The binder covered a patch of the target where an exposed phenylalanine and neighbouring leucines on a helix lay beside strands bearing isoleucines, a tyrosine and a lysine, with acidic residues scattered around them. The target was a possible phage-associated Lhr family helicase from Pseudomonadota, or perhaps one domain of it, and the binder was a nanobody. All structures and binding outcomes described here were predicted computationally, and none was measured.

Target sequence: MLSYHFTKTQDNDSGIIYISTEFQIVNVTYMAIFSDDKDTLLFLEQDPTIAEIIQHKKTHSIKFAVKEYIETGNEDLYASPLNHQFGKTEIKALKSHLEKLVYEHYLLFKPDCYVFVADRPSLARMYSKMCCNPSSFMSDFETVSNLGDQQDCFIIKTPTYTGGNNEKNDRR

Starting nanobody: QLQLVESGGGLVQAGGSMRLSCAASGSISNYLMGWHRQAPGKQRELVAAIRNGGTYYDDSVKGRFTISRDNTKNTVYLQMNSLKVEDTAVYYCARIDLGMGILDYWGQGTQVTVSS

Structure prediction before any mutation:
């Protein structure tokens, strides 16, 4: 039985499909959003190390942001909540939510990999620490950390991922 | 709310050049900034994008278009050379959120018309 309720939305202008869910840490509600956004993937594949992993793979990007910021159109979507201090307990809760929602999304959609891009260095450091200590239920997933020129891209290979099979290069 | 204002569009003869500008009301540092275009009857497509030192170009514009930015002016540029009639479109500047495309910020667009 799933712990998260996933909502599917399709943007009429772009045709992009978004899968979203909500979670709370203390008194702040966050949204996590999964997307197969082609523009994100096209840009990321300009890095050859990233391309080697995700090219020709079923890939979903995932991000999270404060729900209130999304709803109000905050210019800095990823700013820390003004009345919310993130200590060790809050970081542990966030890690637990992110791992569980990735796991449950995988049960439903079975992509080959997930991509996280950190919008600031503090988030990249937090992702790096989380990837070093995966929960036991994530044992069949493999993380590749700190990719890209800014070391801010993180990839999770799922149990569906098959290595090394590049049957066809992108048309170019 | 972040505002993006495009300028520099207009009418140009095939083979000509044009430079588009996109002024942002807030910081564009560390964000993916892009130019999209939408021709009549077609869907909006990514033409060029820039983040820090990395760039992307659609194959149809490679070697002809150059994206650049000036972070001190919060401005993104698209230099378009060797223009073709097929480049006729409304060009939109966007701040693209990697992995959360629904939360992109878009300008109002500027018309580029290439005459033969």
């Amino acid at each position: 039985m799933l712990s998260y309720h996933f909502t599917k939305t399709q943007d009429n202008d772009s045709g992009i499909i978004y899968i979203s869910t909500e979670f709370q840490i203390v008194n702040v509600t966050y949204m996590a959003i999964f997307s197969d956004d082609k523009d994100t993937l096209l840009f990321l594949e300009q890095d050859p190390t990233i391309a080697e992993i995700i090219q020709h793979k079923k890939t979903h990007s995932i991000k999270f942001a404060v729900k209130e910021y999304i709803e109000t159109g905050n210019e800095d979507l990823y700013a820390s909540p003004l009345n919310h201090q993130f200590g060790k307990t809050e970081i542990k809760a966030l890690k637990s939510h992110l791992e569980k929602l990735v796991y449950e999304h995988y049960l439903l959609f079975k992509p080959d990999c997930y991509v996280f891009v950190a919008d600031r260095p503090s988030l990249a450091r937090m992702y790096s620490k989380m990837c070093c200590n995966p929960s036991s239920f994530m044992s069949d997933f493999e993380t590749v950390s700190n990719l890209g020129d800014q070391q801010d891209c993180f990839i999770i290979k799922t149990p569906t991922y098959t290595g090394g099979n590049n049957e066809k290069n992108d048309r170019r | 709310q972040l505002q993006l204002v495009e300028s520099g569009g207009g009418l140009v003869q095939a083979g000509g050049s044009m430079r588009l500008s996109c002024a942002a009301s807030g910081s564009i540092s560390n964000y993916l900034m892009g130019w999209h275009r939408q021709a009549p009857g077609k869907q909006r497509e990514l033409v060029a994008a820039i983040r820090n030192g990395g760039t992307y170009y659609d194959d149809s514009v490679k070697g002809r278009f150059t994206i650049s930015r000036d972070n001190t002016k919060n401005t993104v540029y698209l230099q378009m050379n060797s223009l073709k009639v097929e480049d006729t479109a409304v060009y939109y500047c966007a701040r693209i959120d990697l992995g959360m495309g629904i939360l992109d910020y878009w300008g109002q667009g500027t018309q580029v018309t290439v005459s033969s």

Residues were numbered sequentially along each chain, with no antibody scheme. At the start, the binder's CDR3 stretched across the target's strands, while its Leu32, Arg51 and Tyr56 gathered around target Phe43.

Round 1 made Leu103→Tyr in CDR3, and binding was expected to be on par with the starting design's. Leucine had rested on target Ile70 and Leu77, whereas tyrosine lay against Ile16 and hydrogen-bonded to Asp39. Elsewhere, binder Leu98 reached target Phe43 and binder Tyr105 lost a hydrogen bond. Gains and losses apparently cancelled, and leucine stayed.

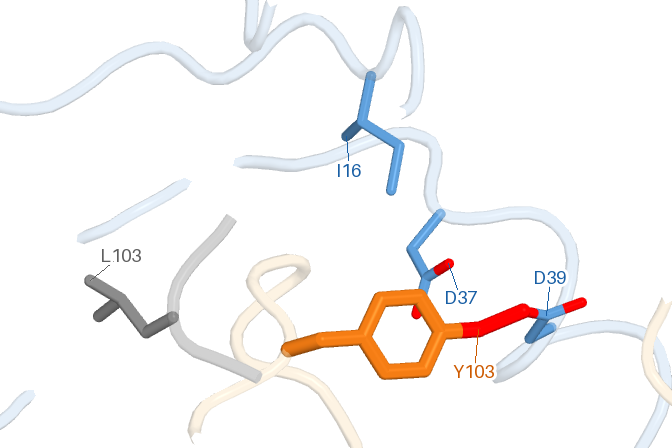
Leu103→Tyr with the old binder laid onto the new pose, showing the old side chain in gray, the new in orange, and target Ile16, Asp37 and Asp39 in blue. Dashes in these pictures mark polar contacts in a single prediction; a bond that most other predictions lack is treated as absent in the text.

Round 2 tested Tyr31→Thr in CDR1, and predicted affinity was similar to the start's. Tyrosine had only grazed target Glu75 and Asp76, and threonine made no lasting contact. The ring seemed to contribute little at this edge of the interface, and the mutation was not kept.

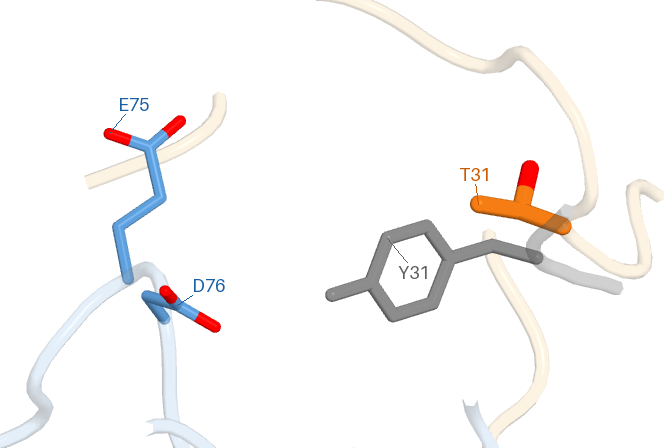
Tyr31→Thr beside target Glu75 and Asp76.

With Arg51→Met and Asn52→Ser in CDR2, the round 3 binder looked likely to bind far less avidly. Arg51 had lain against target Phe43 and formed a salt bridge with Asp152, while Asn52 had brushed Gln150. The variant could not be placed reliably, so its contacts were unknown. Losing the charge was a plausible cause, though the two mutations were not separated.

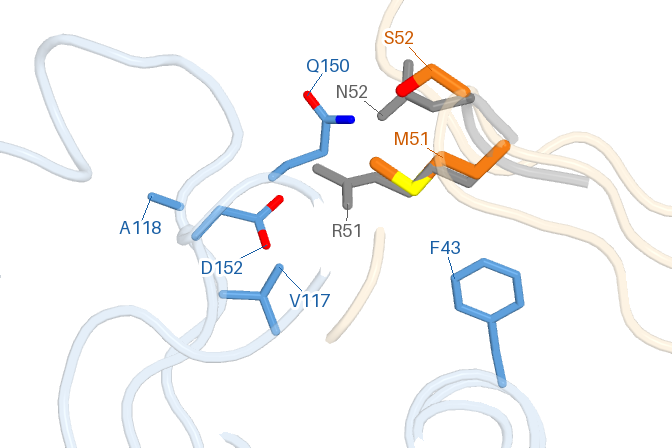
Arg51→Met and Asn52→Ser with target Phe43, Val117, Ala118, Gln150 and Asp152.

After Leu32→Arg in CDR1 and Tyr105→Arg in CDR3, in round 4, computed affinity was reduced. Arg32 still met target Phe43, but Arg105 lacked the tyrosine's hydrogen bond to the target backbone at Gly73. Binder His36 and Gly99 also lost hydrogen bonds to target Asp39 and Thr40. A charge in place of leucine may have unsettled the fit against the helix, but either mutation could have been responsible.

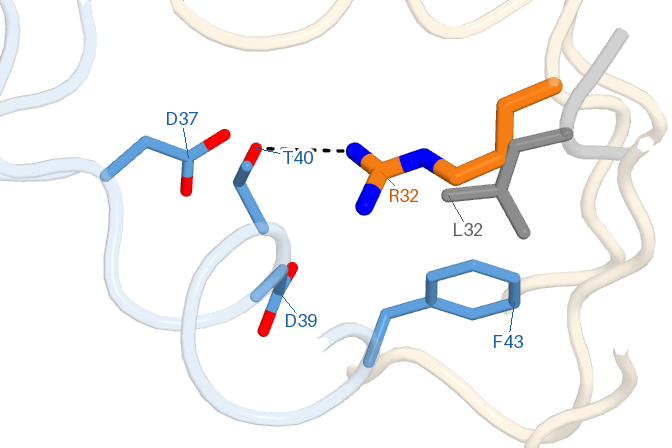
Leu32→Arg with target Asp37, Asp39, Thr40 and Phe43.

In round 5, Gly54→Trp in CDR2 was predicted to make a poorer binder than the start. Glycine had scarcely reached target Phe43. Tryptophan covered Phe43, Gln46, Asp47 and Asp149 and hydrogen-bonded to Asp149. These added contacts did not explain the decline, though a bulky neutral ring may have shielded the aspartates from water without balancing their charge.

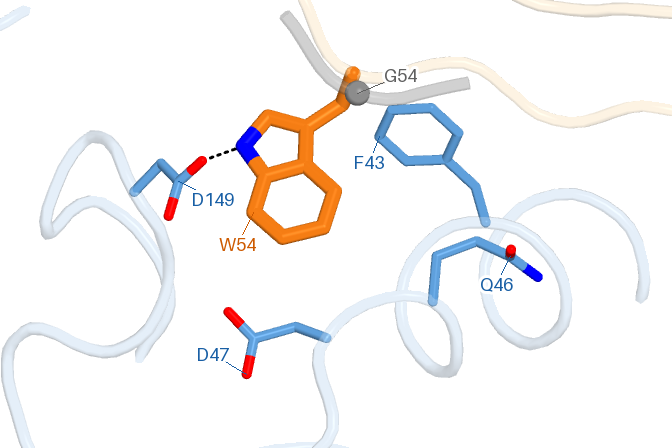
Gly54→Trp with target Phe43, Gln46, Asp47 and Asp149.

For the round 6 variant, Arg51→His with Thr55→Ser in CDR2, binding was expected to be weaker than the start's. Histidine stayed against target Phe43 but made no salt bridge to Asp152, and position 55 remained marginal. Histidine is shorter than arginine and mostly neutral, so the missing ion pair was the likelier cause.

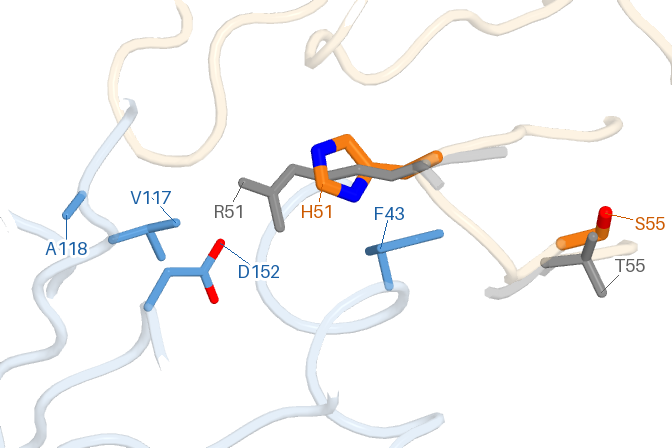
Arg51→His and Thr55→Ser with target Phe43, Val117, Ala118 and Asp152.

Round 7 paired Ile50→Trp with Tyr56→Leu in CDR2, and modelled affinity was lower than the start's. Trp50 skimmed target Phe43, where isoleucine had made no stable contact. Leu56 touched the same target residues as tyrosine had: Leu42, Phe43 and Gln46. The contacts left the result unexplained, although leucine offers less flat surface than a ring.

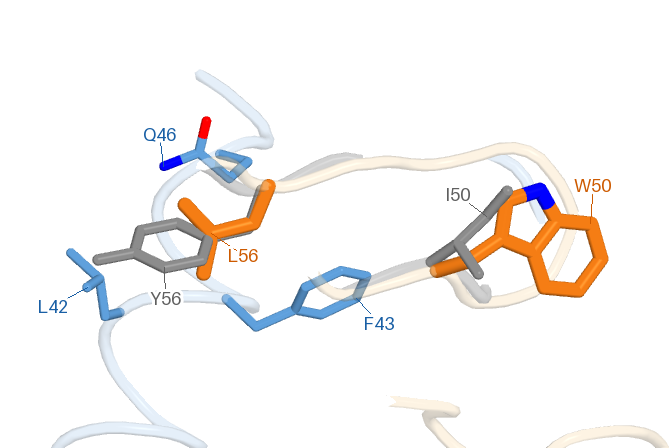
Tyr56→Leu and Ile50→Trp with target Leu42, Phe43 and Gln46.

With Gly54→Arg, in round 8, the prediction was for more avid binding. Where glycine had offered almost nothing, arginine lay along target Phe43, Gln46 and Asp47, hydrogen-bonded to the Gln46 backbone, and formed salt bridges with Asp47 and Asp149. Tryptophan had reached the same patch, so the positive charge probably made the difference. This became the best design so far.

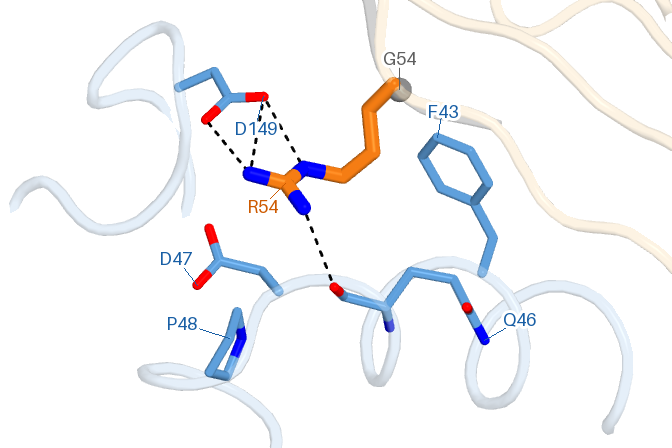
Gly54→Arg with target Phe43, Gln46, Asp47, Pro48 and Asp149.

Round 9 added Leu32→Lys and Tyr56→Ile to that design, after which predicted affinity was greatly reduced. Leu32 had contacted target Phe43, and Tyr56 had contacted Leu42 and Gln46. No trustworthy arrangement emerged for the variant. Adding a charge and removing a ring may together have spoiled the cover over the hydrophobic helix face.

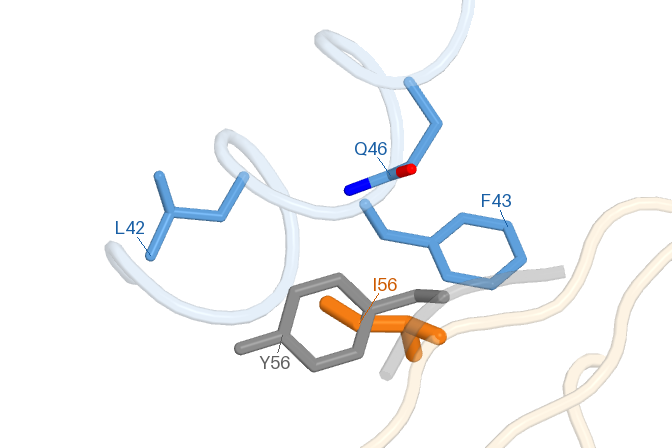
Tyr56→Ile with target Leu42, Phe43 and Gln46.

Against the best design so far, Arg54→Lys in round 10 was predicted to leave a poorer binder. Lysine preserved the salt bridges and the contact with target Phe43, but lost the packing against Gln46 and Asp47 and the backbone hydrogen bond. Charge alone thus seemed insufficient, with arginine's broad guanidinium group supplying the rest.

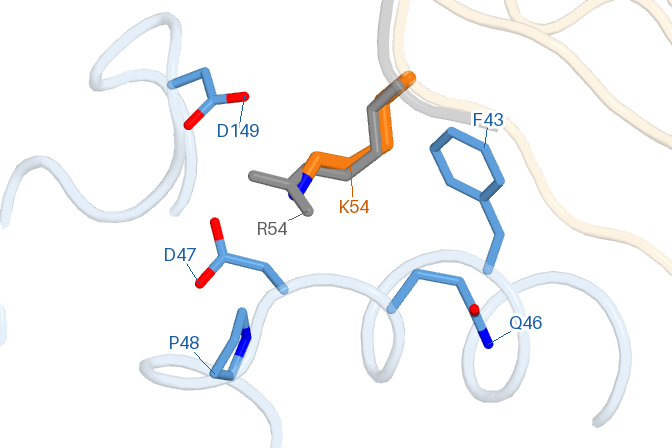
Arg54→Lys with target Phe43, Gln46, Asp47, Pro48 and Asp149.

For Leu98→Met in CDR3, in round 11, binding was expected to be stronger than that of the best design so far. Methionine kept leucine's contacts with target Thr40 and Val117 and its backbone hydrogen bond to Lys63, and also reached Phe43 and Leu44. The longer, flexible chain probably filled the space between helix and strand better, although binder Gly99 lost a hydrogen bond to target Ser61. Met98 was carried forward with Arg54.

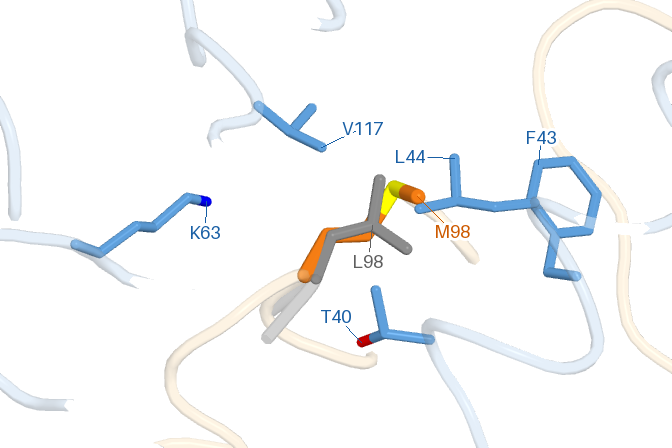
Leu98→Met with target Thr40, Phe43, Leu44, Lys63 and Val117.

Round 12 tested Tyr56→Asp, and computed affinity was far lower than for the best design so far. Aspartate touched target Phe43 and Gln46 but no longer Leu42, and binder Met98 lost its hold on Phe43 and Val117. A short carboxylate was presumably ill suited to a nonpolar surface with acidic neighbours.

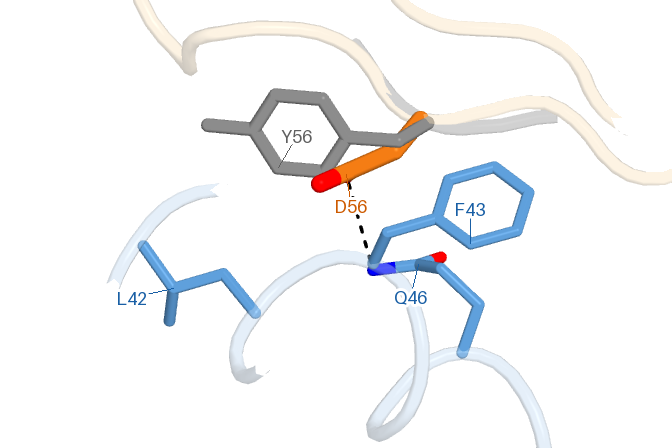
Tyr56→Asp with target Leu42, Phe43 and Gln46.

With Ile96→Asp and Ile102→Tyr in CDR3, the round 13 binder was predicted to bind less avidly. Ile96 had hardly touched target Asp39, whereas Asp96 placed a negative charge near both Asp37 and Asp39. Tyr102 kept the contact with target Tyr18 and added Ile33, while binder Met98 lost contacts with Phe43 and Lys63. Repulsion was the likelier explanation, but neither mutation was tested alone.

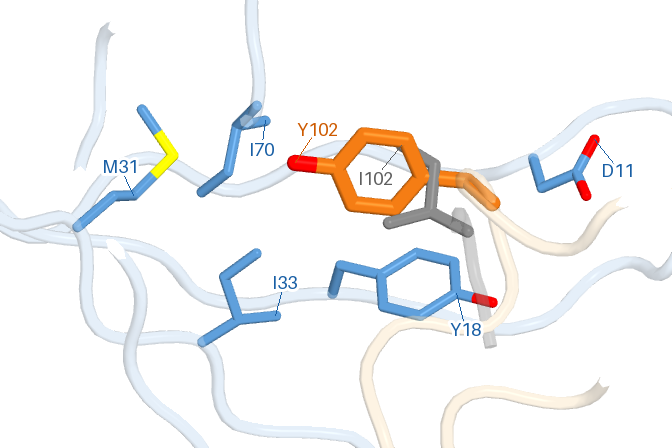
Ile102→Tyr with target Asp11, Tyr18, Met31, Ile33 and Ile70.

After Tyr56→Trp, in round 14, modelled affinity was sharply reduced. Tryptophan remained on target Phe43 and Gln46 but lost Leu42, and binder Met98 again parted from Phe43. Aromatic character was apparently not enough, and the larger ring may have fitted poorly against the helix.

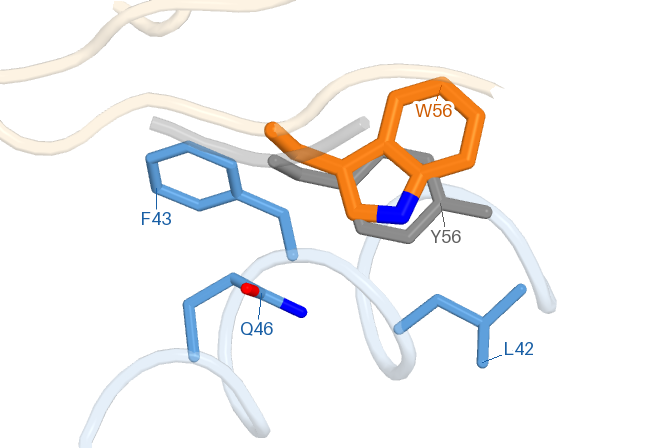
Tyr56→Trp with target Leu42, Phe43 and Gln46.

In round 15, Tyr56→Phe was predicted to leave binding essentially unchanged. Phenylalanine reproduced tyrosine's contacts with target Leu42, Phe43 and Gln46, suggesting that the ring's size and shape mattered more than its hydroxyl. The best design so far retained tyrosine.

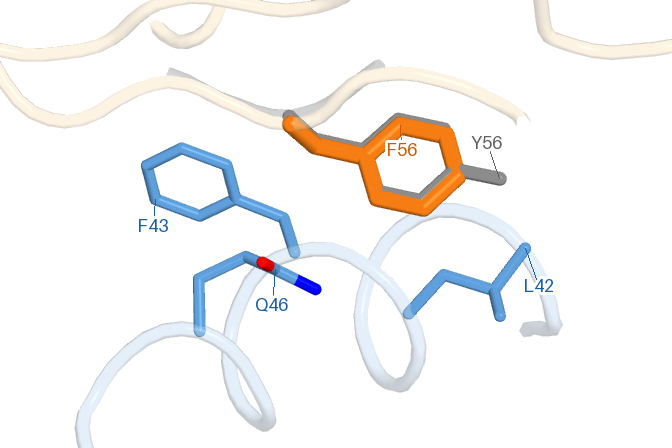
Tyr56→Phe with target Leu42, Phe43 and Gln46.

For the round 16 variant, Tyr31→Phe with Leu103→Phe, binding was expected to be stronger than that of the best design so far. Position 31 had no persistent target contact before or after. Leu103 had touched only target Leu77 in this background, whereas Phe103 spanned Ile33, Ile70 and Leu77. Lacking a hydroxyl, it may have suited this hydrophobic cluster better than the tyrosine of round 1, which had turned toward Asp39. The contacts pointed to position 103, but its effect was not isolated, and both mutations were kept.

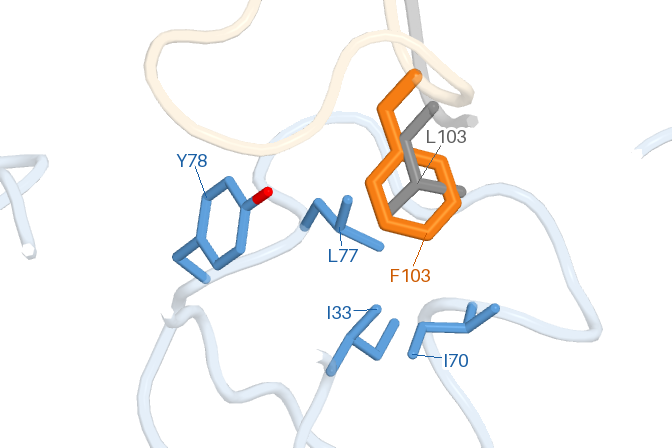
Leu103→Phe with target Ile33, Ile70, Leu77 and Tyr78.

Round 17 tested Leu32→Tyr, and predicted affinity was far lower than for the best design so far. Tyrosine still met target Phe43, but binder Tyr56 lost Leu42, binder Met100 lost Ser35, and binder Gly101 lost its backbone hydrogen bond to Asp37. The bigger side chain may have pushed its neighbours off the target, and leucine was retained.

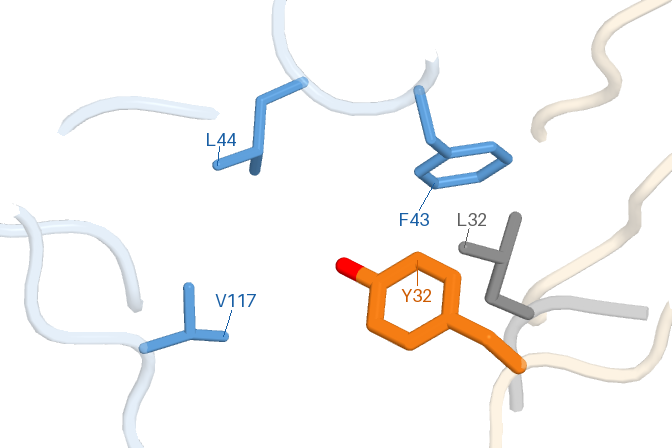
Leu32→Tyr with target Phe43, Leu44 and Val117.

The best design overall carried Tyr31→Phe, Gly54→Arg, Leu98→Met and Leu103→Phe. It ranked far above the start in predicted binding, and its interface was modelled with confidence.

Final nanobody: QLQLVESGGGLVQAGGSMRLSCAASGSISNFLMGWHRQAPGKQRELVAAIRNGRTYYDDSVKGRFTISRDNTKNTVYLQMNSLKVEDTAVYYCARIDMGMGIFDYWGQGTQVTVSS

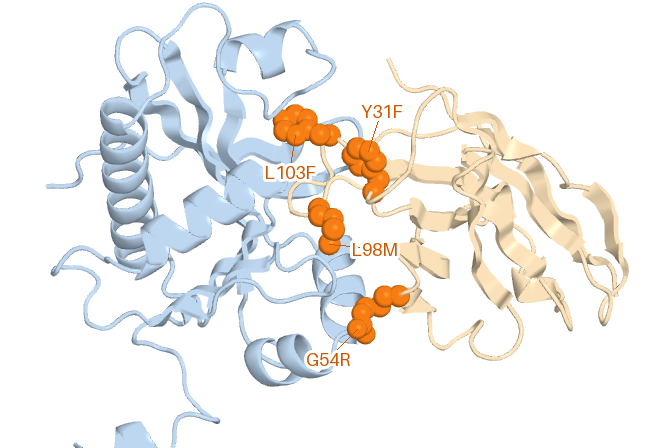
The whole final complex, with the target pale blue, the binder pale orange, and side chains that differ from the start as orange spheres.

The predictions favored a binder that enclosed target Phe43 with well-sized side chains: leucine at 32, tyrosine or phenylalanine at 56, and methionine at 98. Beside these they favored arginine at 54, facing target Asp47 and Asp149, and at 51, paired with Asp152, although position 51 was only changed alongside other mutations. In CDR3, the preferred design kept the salt bridge from Asp97 to target Lys63, made backbone hydrogen bonds from residues 98 to 101, and placed Ile102 and Phe103 on largely hydrophobic target surface. Position 31 appeared tolerant.

The predictions disfavored tyrosine at binder position 32, tryptophan or lysine rather than arginine at 54, and aspartate or tryptophan at 56. With less certainty, because the mutations came in pairs, they also argued against a positive charge at 32, a branched aliphatic residue at 56, and an acid at 96 near the target's Asp37 and Asp39.